Side-chain substitutions in a minibinder against a TubC docking domain

The binder covers a largely helical surface of the TubC N-terminal docking domain-containing protein from Dielma fastidiosa, where aliphatic and aromatic side chains lie among charged ones. It has 64 residues and makes its contacts through two helices. All structures and changes in binding described here come from computation rather than experiment.

Target sequence: MTEKQFQNLLAAEAVVHREGGIWFKTNEGRFQCVSDGTLAELKASDIVRKICSKDKIIEMIDRVGFITVIQAPNEKVRKEFYQQAMDKYDELEWIRVIKTAYLHGQDQRLQPYEEAYAKQAANYFHGEAAYLLNLPFSSIEAYIGEKVTSDDW

Starting binder: SLSAREQLPLLDARFRRFLRENKAKRERLNEREREEFERRESRILFFFMIIFFELRRREREEEQ

Predicted starting complex, target first:
């Protein structure tokens, strides 16, 4: 993020942190991490961009079924493709990483590096969704918990 | 109350059931109904994915 963009950030605006998920600016000027509540001072160089719109998050959640997974001929190339996806800092690519790792886990083929990338991508995408849509993990867990024990969808 | 280790196979079984039931339902829908159905499927899939990785995180913490 440019220094000018950083200086123009307002309270309650949320940003994509280069290494630390989603953070929002507090009234006192420090930033707070969406996922764990950590308070810290940030620099313009720590920030990639502001988060996307609420409408974009809703659109991305509604399109998960249509997003193609990462396809690679071997583990070395697959790891490179995961890293390239993460380097884009993009909502569609975060879902692609999460979905790829999830489906490999369902086939009992999930590698530790894949799980690490998926957890990072989920921290970003779920961080945006939680902030924009008020979807904390506890609400999602309760909803799926009911559906896991119920025949009703 | 179930541990993360105990919840993971239940989540997996429900996900496989979700896939089977939705495949059968989708085949009976017209194009407009299918679009609405697919949006709902995507939301539920998203929730399964998020819960799975959170349970995996908790499972590793329980092993420490």
């Amino acid at each position: 993020m440019t220094e000018k963009q950083f200086q123009n950030l307002l309270a309650a605006e949320a940003v994509v942190h280069r290494e630390g998920g989603i953070w929002f600016k507090t009234n006192e000027g420090r930033f707070q991490c969406v996922s764990d509540g950590t308070l810290a001072e940030l620099k313009a160089s720590d920030i990639v961009r502001k988060i996307c719109s609420k409408d974009k998050i809703i659109e991305m959640i509604d399109r998960v079924g249509f997003i193609t997974v990462i396809q690679a001929p071997n583990e070395k190339v697959r790891k490179e493709f995961y890293q390239q996806a993460m380097d884009k800092y993009d909502e569609l690519e975060w879902i692609r990483v999460i979905k790829t790792a999830y489906l490999h886990g369902q086939d009992q083929r999930l590698q530790p590096y894949e799980e690490a990338y998926a957890k990072q991508a989920a921290n970003y995408f779920h961080g945006e969704a939680a902030y924009l849509l008020n979807l904390p993990f506890s609400s999602i867990e309760a909803y799926i918990g009911e559906k896991v024990t119920s025949d009703d969808w | 109350s179930l541990s993360a280790r105990e919840q993971l196979p239940l989540l997996d079984a429900r996900f496989r059931r979700f896939l089977r039931e939705n495949k059968a339902k989708r085949e009976r829908l017209n194009e407009r109904e299918r679009e609405e159905f697919e949006r709902r499927e995507s939301r539920i899939l998203f929730f399964f994915m998020i819960i799975f990785f959170e349970l995996r995180r908790r499972e590793r913490e329980e092993e420490q």

Residues cited with numbers up to 60 are the binder's, and all higher numbers are the target's. Each step modifies the baseline, the best design so far.

The first step puts alanine in place of Phe53, which rests on the second helix against Ile98, Ala101, Tyr102, Glu115 and Ala118. The variant is likely to bind far less avidly than the baseline. No reliable complex emerges, presumably because a methyl group cannot fill the ring's space.

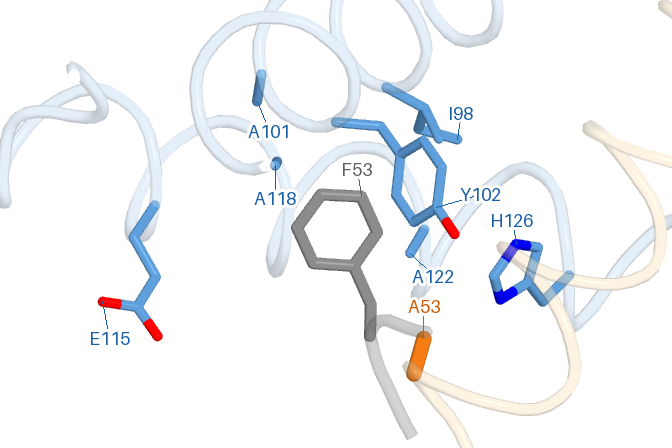
Alanine in place of Phe53 near Ile98, Tyr102 and Ala118, with old side chains gray, new ones orange and target residues blue. Throughout, dashed lines are the polar contacts of just the one model drawn; only those that persist from model to model count as bonds in the text.

Next come asparagine in place of first-helix Asp12, which grazes Gln106, tyrosine in place of Phe52, which lies on Tyr102, and alanine in place of Glu54, which touches Phe137. The variant wins on predicted affinity and becomes the baseline. Asn12 hydrogen-bonds to Gln106, Tyr52 covers Gly105 as well as Tyr102, and Ala54 only brushes Ile144. Either added contact could help, but the contributions cannot be separated.

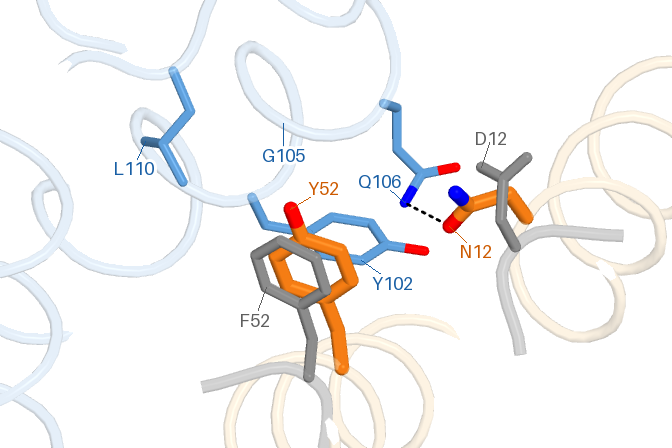
Asparagine at 12 and tyrosine at 52, with Tyr102, Gly105 and Gln106.

Tryptophan is then tried in place of Met49, which lies among Val64, Ile98, Lys99 and Tyr102. The modeled complex is strongly destabilized and has no dependable arrangement. A rigid indole probably cannot fit where flexible methionine does.

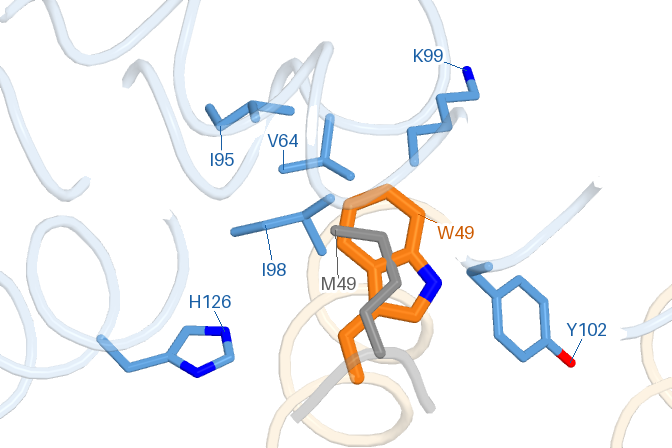
Tryptophan in place of Met49, with Val64, Ile98, Lys99 and Tyr102.

The following step sets glutamate in place of Leu10, threonine in place of Arg14 and phenylalanine in place of Leu55. The leucines touch Val148 and Ile144 respectively, while Arg14 lies on Trp153 and hydrogen-bonds to the backbone of Val148 and Ser150. Binding is expected to weaken. Glu10 and Thr14 make no lasting contact and Phe55 only skims Gly145, suggesting a looser hold near the target's C-terminus.

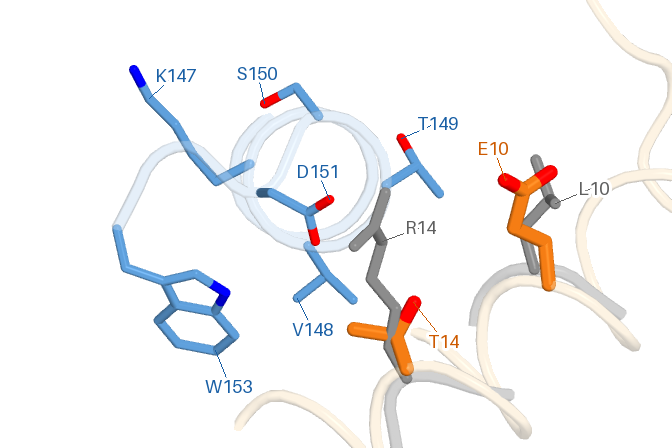
Glutamate at 10 and threonine at 14, with Val148, Ser150 and Trp153.

With glycine in place of Tyr52, the ring covering Tyr102 and Gly105 is removed. The variant loses heavily on predicted affinity. Gly52 scarcely reaches Tyr102, and neighboring Phe53 leaves Ala101. Lost packing and glycine's poor helix propensity may both contribute.

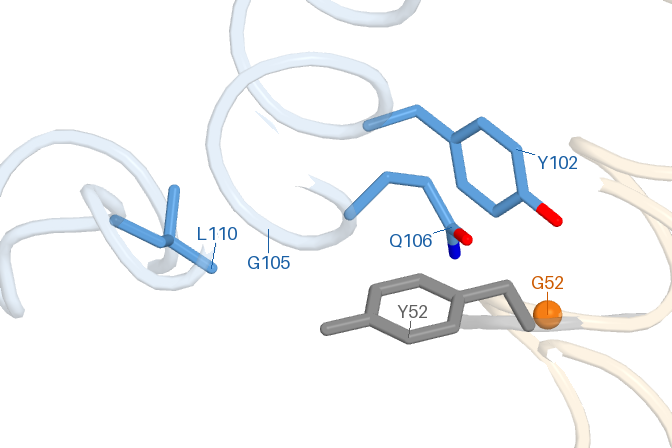
Glycine in place of Tyr52, with Tyr102 and Gly105.

Tyrosine in place of Phe48 adds a hydroxyl to a ring that rests on Trp153. The modeled complex is stabilized, and the substitution is kept. Tyr48 itself only grazes Tyr102, so the benefit may be indirect. Arg16 gains a salt bridge to Asp107 and a hydrogen bond to the Gln106 backbone, and Ser42 bonds to the Val64 backbone, although Arg14 loses two backbone bonds.

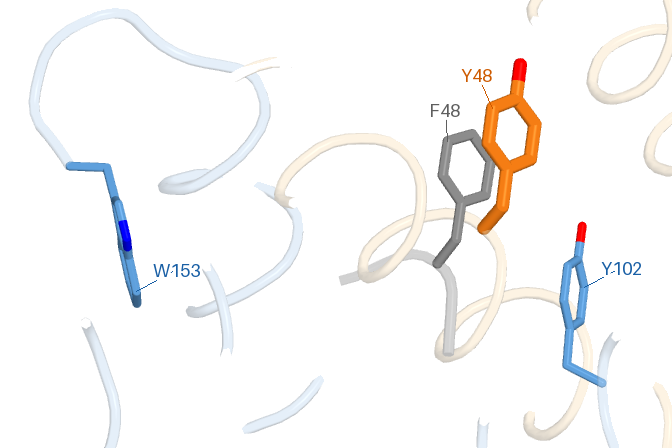
Tyrosine in place of Phe48, with Tyr102 and Trp153.

Serine is next put in place of Ile50, which sits against Glu141 and Ile144. This variant is likely to bind much less avidly. Ser50 hydrogen-bonds to His126, but the binder shifts and Asn12 leaves Gln106. One polar bond apparently cannot replace the branched hydrocarbon.

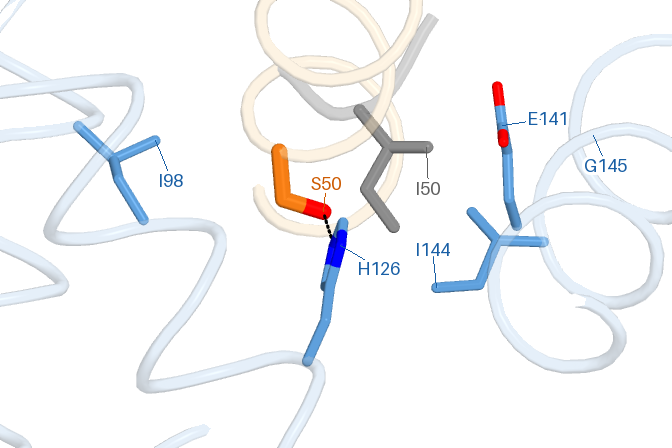
Serine in place of Ile50, with His126, Glu141 and Ile144.

Another step combines lysine in place of Ser42, leucine in place of Phe46 and tryptophan in place of Tyr48. Ser42 bonds to the backbone of Asp62, Val64 and Gly65, Phe46 contacts Ile61, Val64, Ile95, Phe125 and Ile144, and Tyr48 brushes Tyr102. Predicted affinity falls far below the baseline's, with no credible docking. Crowding at 42 and an underfilled pocket at 46 are both plausible causes.

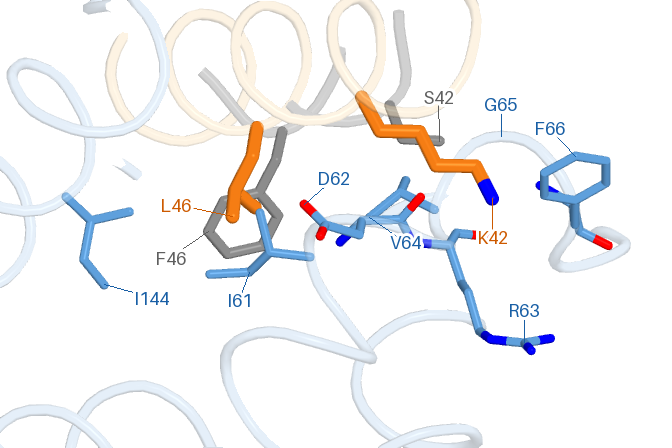
Lysine at 42 and leucine at 46, overlaid on the earlier pose near Ile61, Asp62 and Val64.

Glutamate in place of Arg39, tryptophan in place of Tyr52 and tyrosine in place of Arg56 follow. The old residues respectively touch Asp62, cover Tyr102 and Gly105, and pair with Glu115. In the model the complex is severely destabilized and its geometry uncertain. An acid near Asp62, a bulkier ring or the forfeited salt bridge could each be responsible.

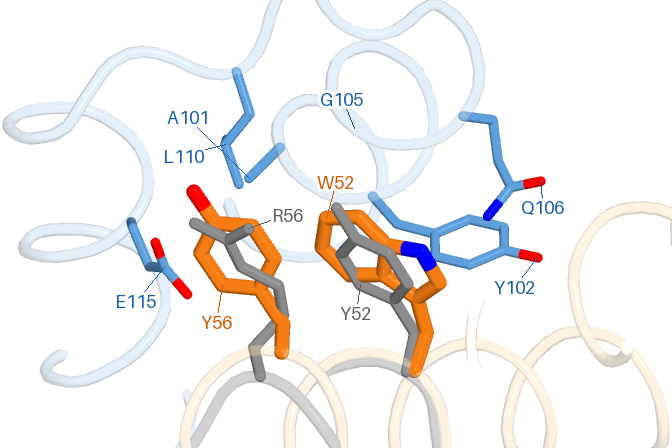
Tryptophan at 52 and tyrosine at 56, overlaid on the earlier pose near Tyr102, Gly105 and Glu115.

Leucine in place of Phe46, arginine in place of Met49 and leucine in place of Tyr52 together alter the packing around Ile61, Val64, Ile98 and Tyr102. Far weaker binding is expected, and the binder cannot be placed reliably. Burying arginine near Lys99 is probably costly, though two aromatic rings are also lost.

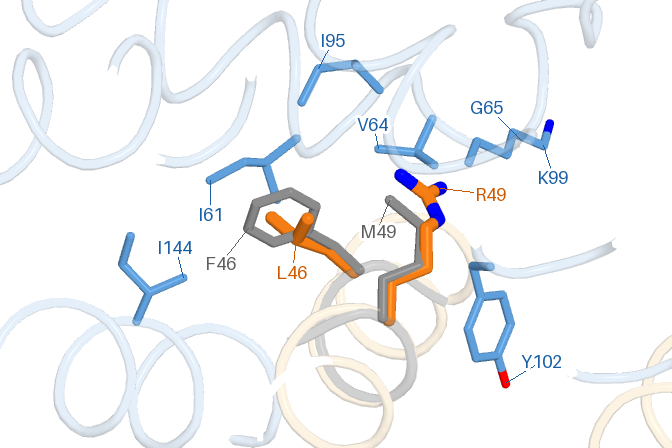
Leucine at 46 and arginine at 49, overlaid on the earlier pose near Val64, Ile95 and Lys99.

The next step places histidine in place of Asn12, which bonds to Gln106, asparagine in place of the backbone-binding Ser42, and phenylalanine in place of Leu45, which touches Val64 and Tyr102. The variant loses by a wide margin on predicted affinity. His12 keeps its bond and Phe45 adds Gly65 and Lys99, but Asn42 misses the Val64 backbone and Arg16 lets go of Gln106 and Asp107. The larger side chains may unseat the helix, though the contacts explain so large a loss poorly.

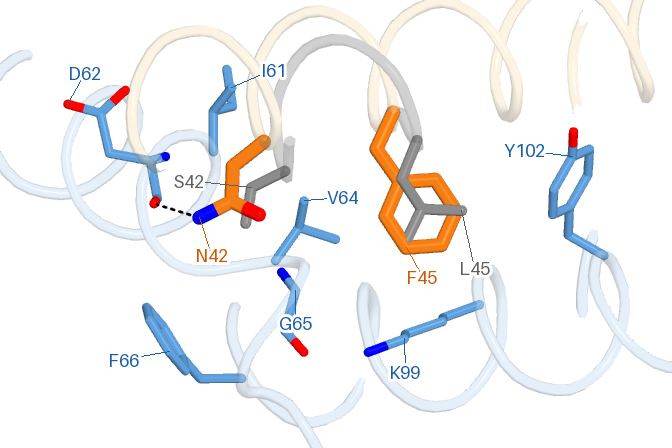
Asparagine at 42 and phenylalanine at 45, with Asp62, Val64, Gly65 and Lys99.

Arginine is then tried in place of Ile51, which has no persistent partner in the baseline. The modeled complex is essentially unaffected, and the substitution is set aside. Arg51 forms a salt bridge with Glu141, perhaps offset by the loss of Arg16's bridge to Asp107.

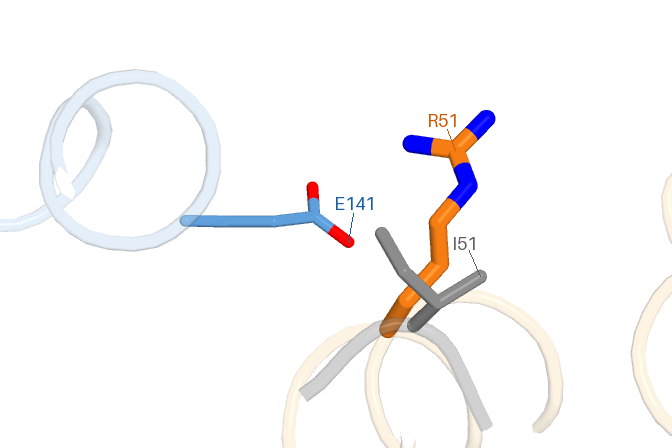
Arginine in place of Ile51, with Glu141.

Tryptophan in place of Phe15, leucine in place of Arg16 and glutamate in place of Arg43 come next. Phe15 rests on Tyr102, Leu103 and Gln106, Arg16 engages Gln106 and Asp107, and Arg43 pairs with Asp62 while touching Val148 and Trp153. The variant is likely to bind far less avidly, and no clear binding mode appears. Two salt bridges are forfeited and Glu43 may repel Asp62, but the larger ring could also interfere.

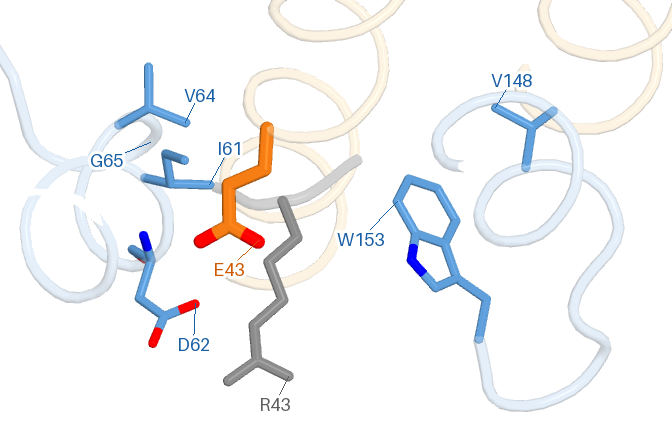
Glutamate in place of Arg43, with Asp62, Val148 and Trp153.

A further step has tyrosine in place of Ile50, glutamine in place of Phe53 and histidine in place of Arg60. These positions contact Glu141 and Ile144, the Ile98 pocket, and Glu115, respectively. Predicted affinity drops steeply, leaving no trustworthy structure. Losing Phe53 may suffice, as the alanine variant suggests, but it is not isolated here.

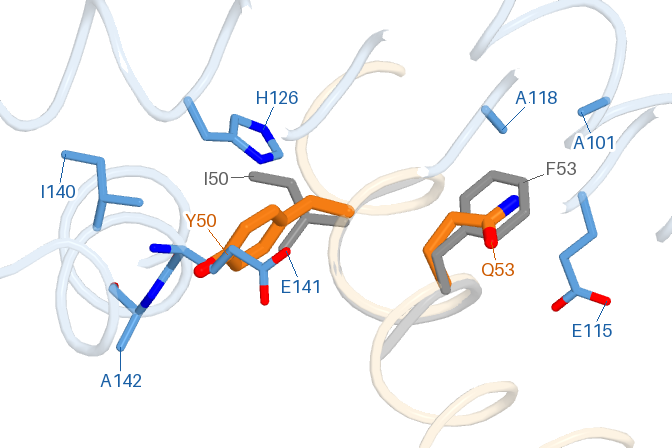
Tyrosine at 50 and glutamine at 53, overlaid on the earlier pose near Ala101, Ala118, His126 and Glu141.

Leucine in place of Phe15, with glutamine in place of both Arg39 and Arg60, changes the residues facing Tyr102, Asp62 and Glu115. The modeled complex is greatly destabilized, and the binder sits differently. Leu15 retains only Tyr102, Gln39 meets Phe66, and Gln60 hydrogen-bonds to Lys119. Reduced packing and lost positive charge may together free the binder to move.

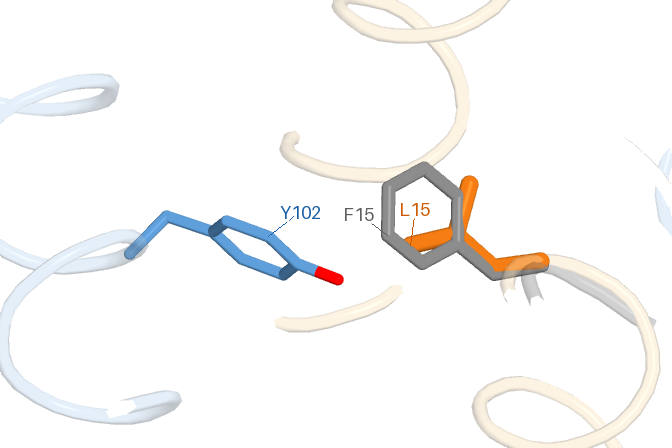
Leucine in place of Phe15 near Tyr102, with the old binder overlaid on the new pose.

Phenylalanine in place of Ser42 removes the hydroxyl beside the backbone of Asp62, Val64 and Gly65. Much weaker binding is expected, with no settled pose. The site probably lacks room for a ring, consistent with the losses in the lysine and asparagine variants.

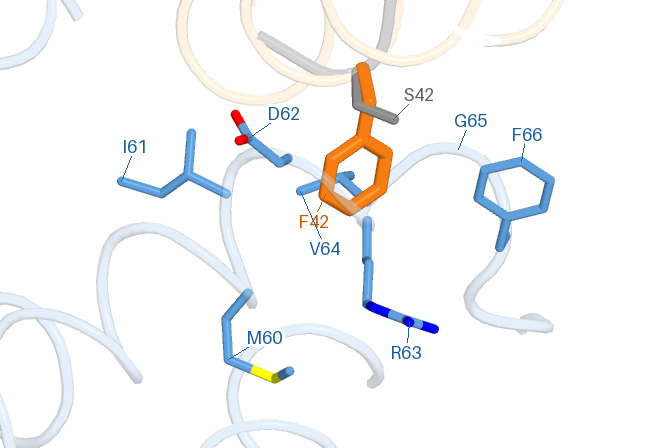
Phenylalanine in place of Ser42, overlaid on the earlier pose near Asp62, Val64 and Gly65.

Histidine in place of Leu11, glutamine in place of Ile44 and arginine in place of Ile51 alter three residues without steady partners. The variant wins on predicted affinity and is kept. His11 hydrogen-bonds to Tyr102, Gln44 touches Val148, and Arg51 pairs with Glu141. Since Arg51 alone only tied, the gain probably requires at least one of the other two.

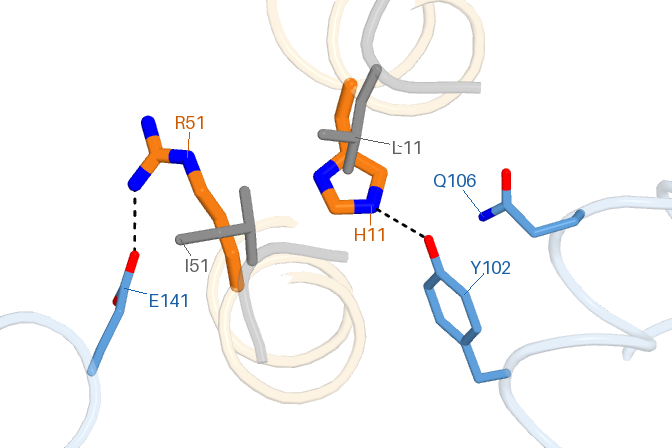
Histidine at 11 and arginine at 51, with Tyr102, Gln106 and Glu141.

This design is the best overall, with a confidently modeled interface and far stronger predicted binding than the starting binder. It carries His11, Asn12, Gln44, Tyr48, Arg51, Tyr52 and Ala54.

Final binder: SLSAREQLPLHNARFRRFLRENKAKRERLNEREREEFERRESRQLFFYMIRYFALRRREREEEQ

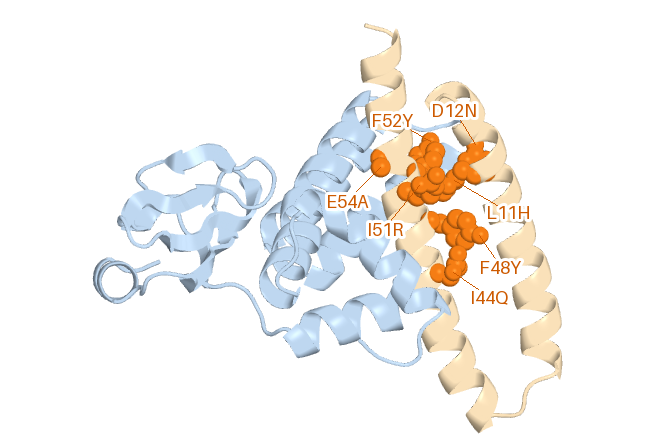
The final complex, target pale blue and binder pale orange, with side chains that differ from the start as orange spheres.

The predictions favor a closely fitted hydrophobic face on the second helix: a phenyl ring at 53 against Ile98 and Ala118, flexible methionine at 49, isoleucine at 50, and tyrosine at 52 over Tyr102 and Gly105. Position 42 suits a small hydrogen-bonding serine against the target's backbone. Phe46, Phe15 and the arginines facing Asp62 and Glu115 also appear worth keeping, although they were changed only in combination. Around this core, the models favor tyrosine at 48 and, as parts of combined changes, polar partners for Tyr102 and Gln106. They disfavor stripping back the side chains at 50, 52 and 53, enlarging those at 42 and 49, and, less certainly, placing acids near Asp62.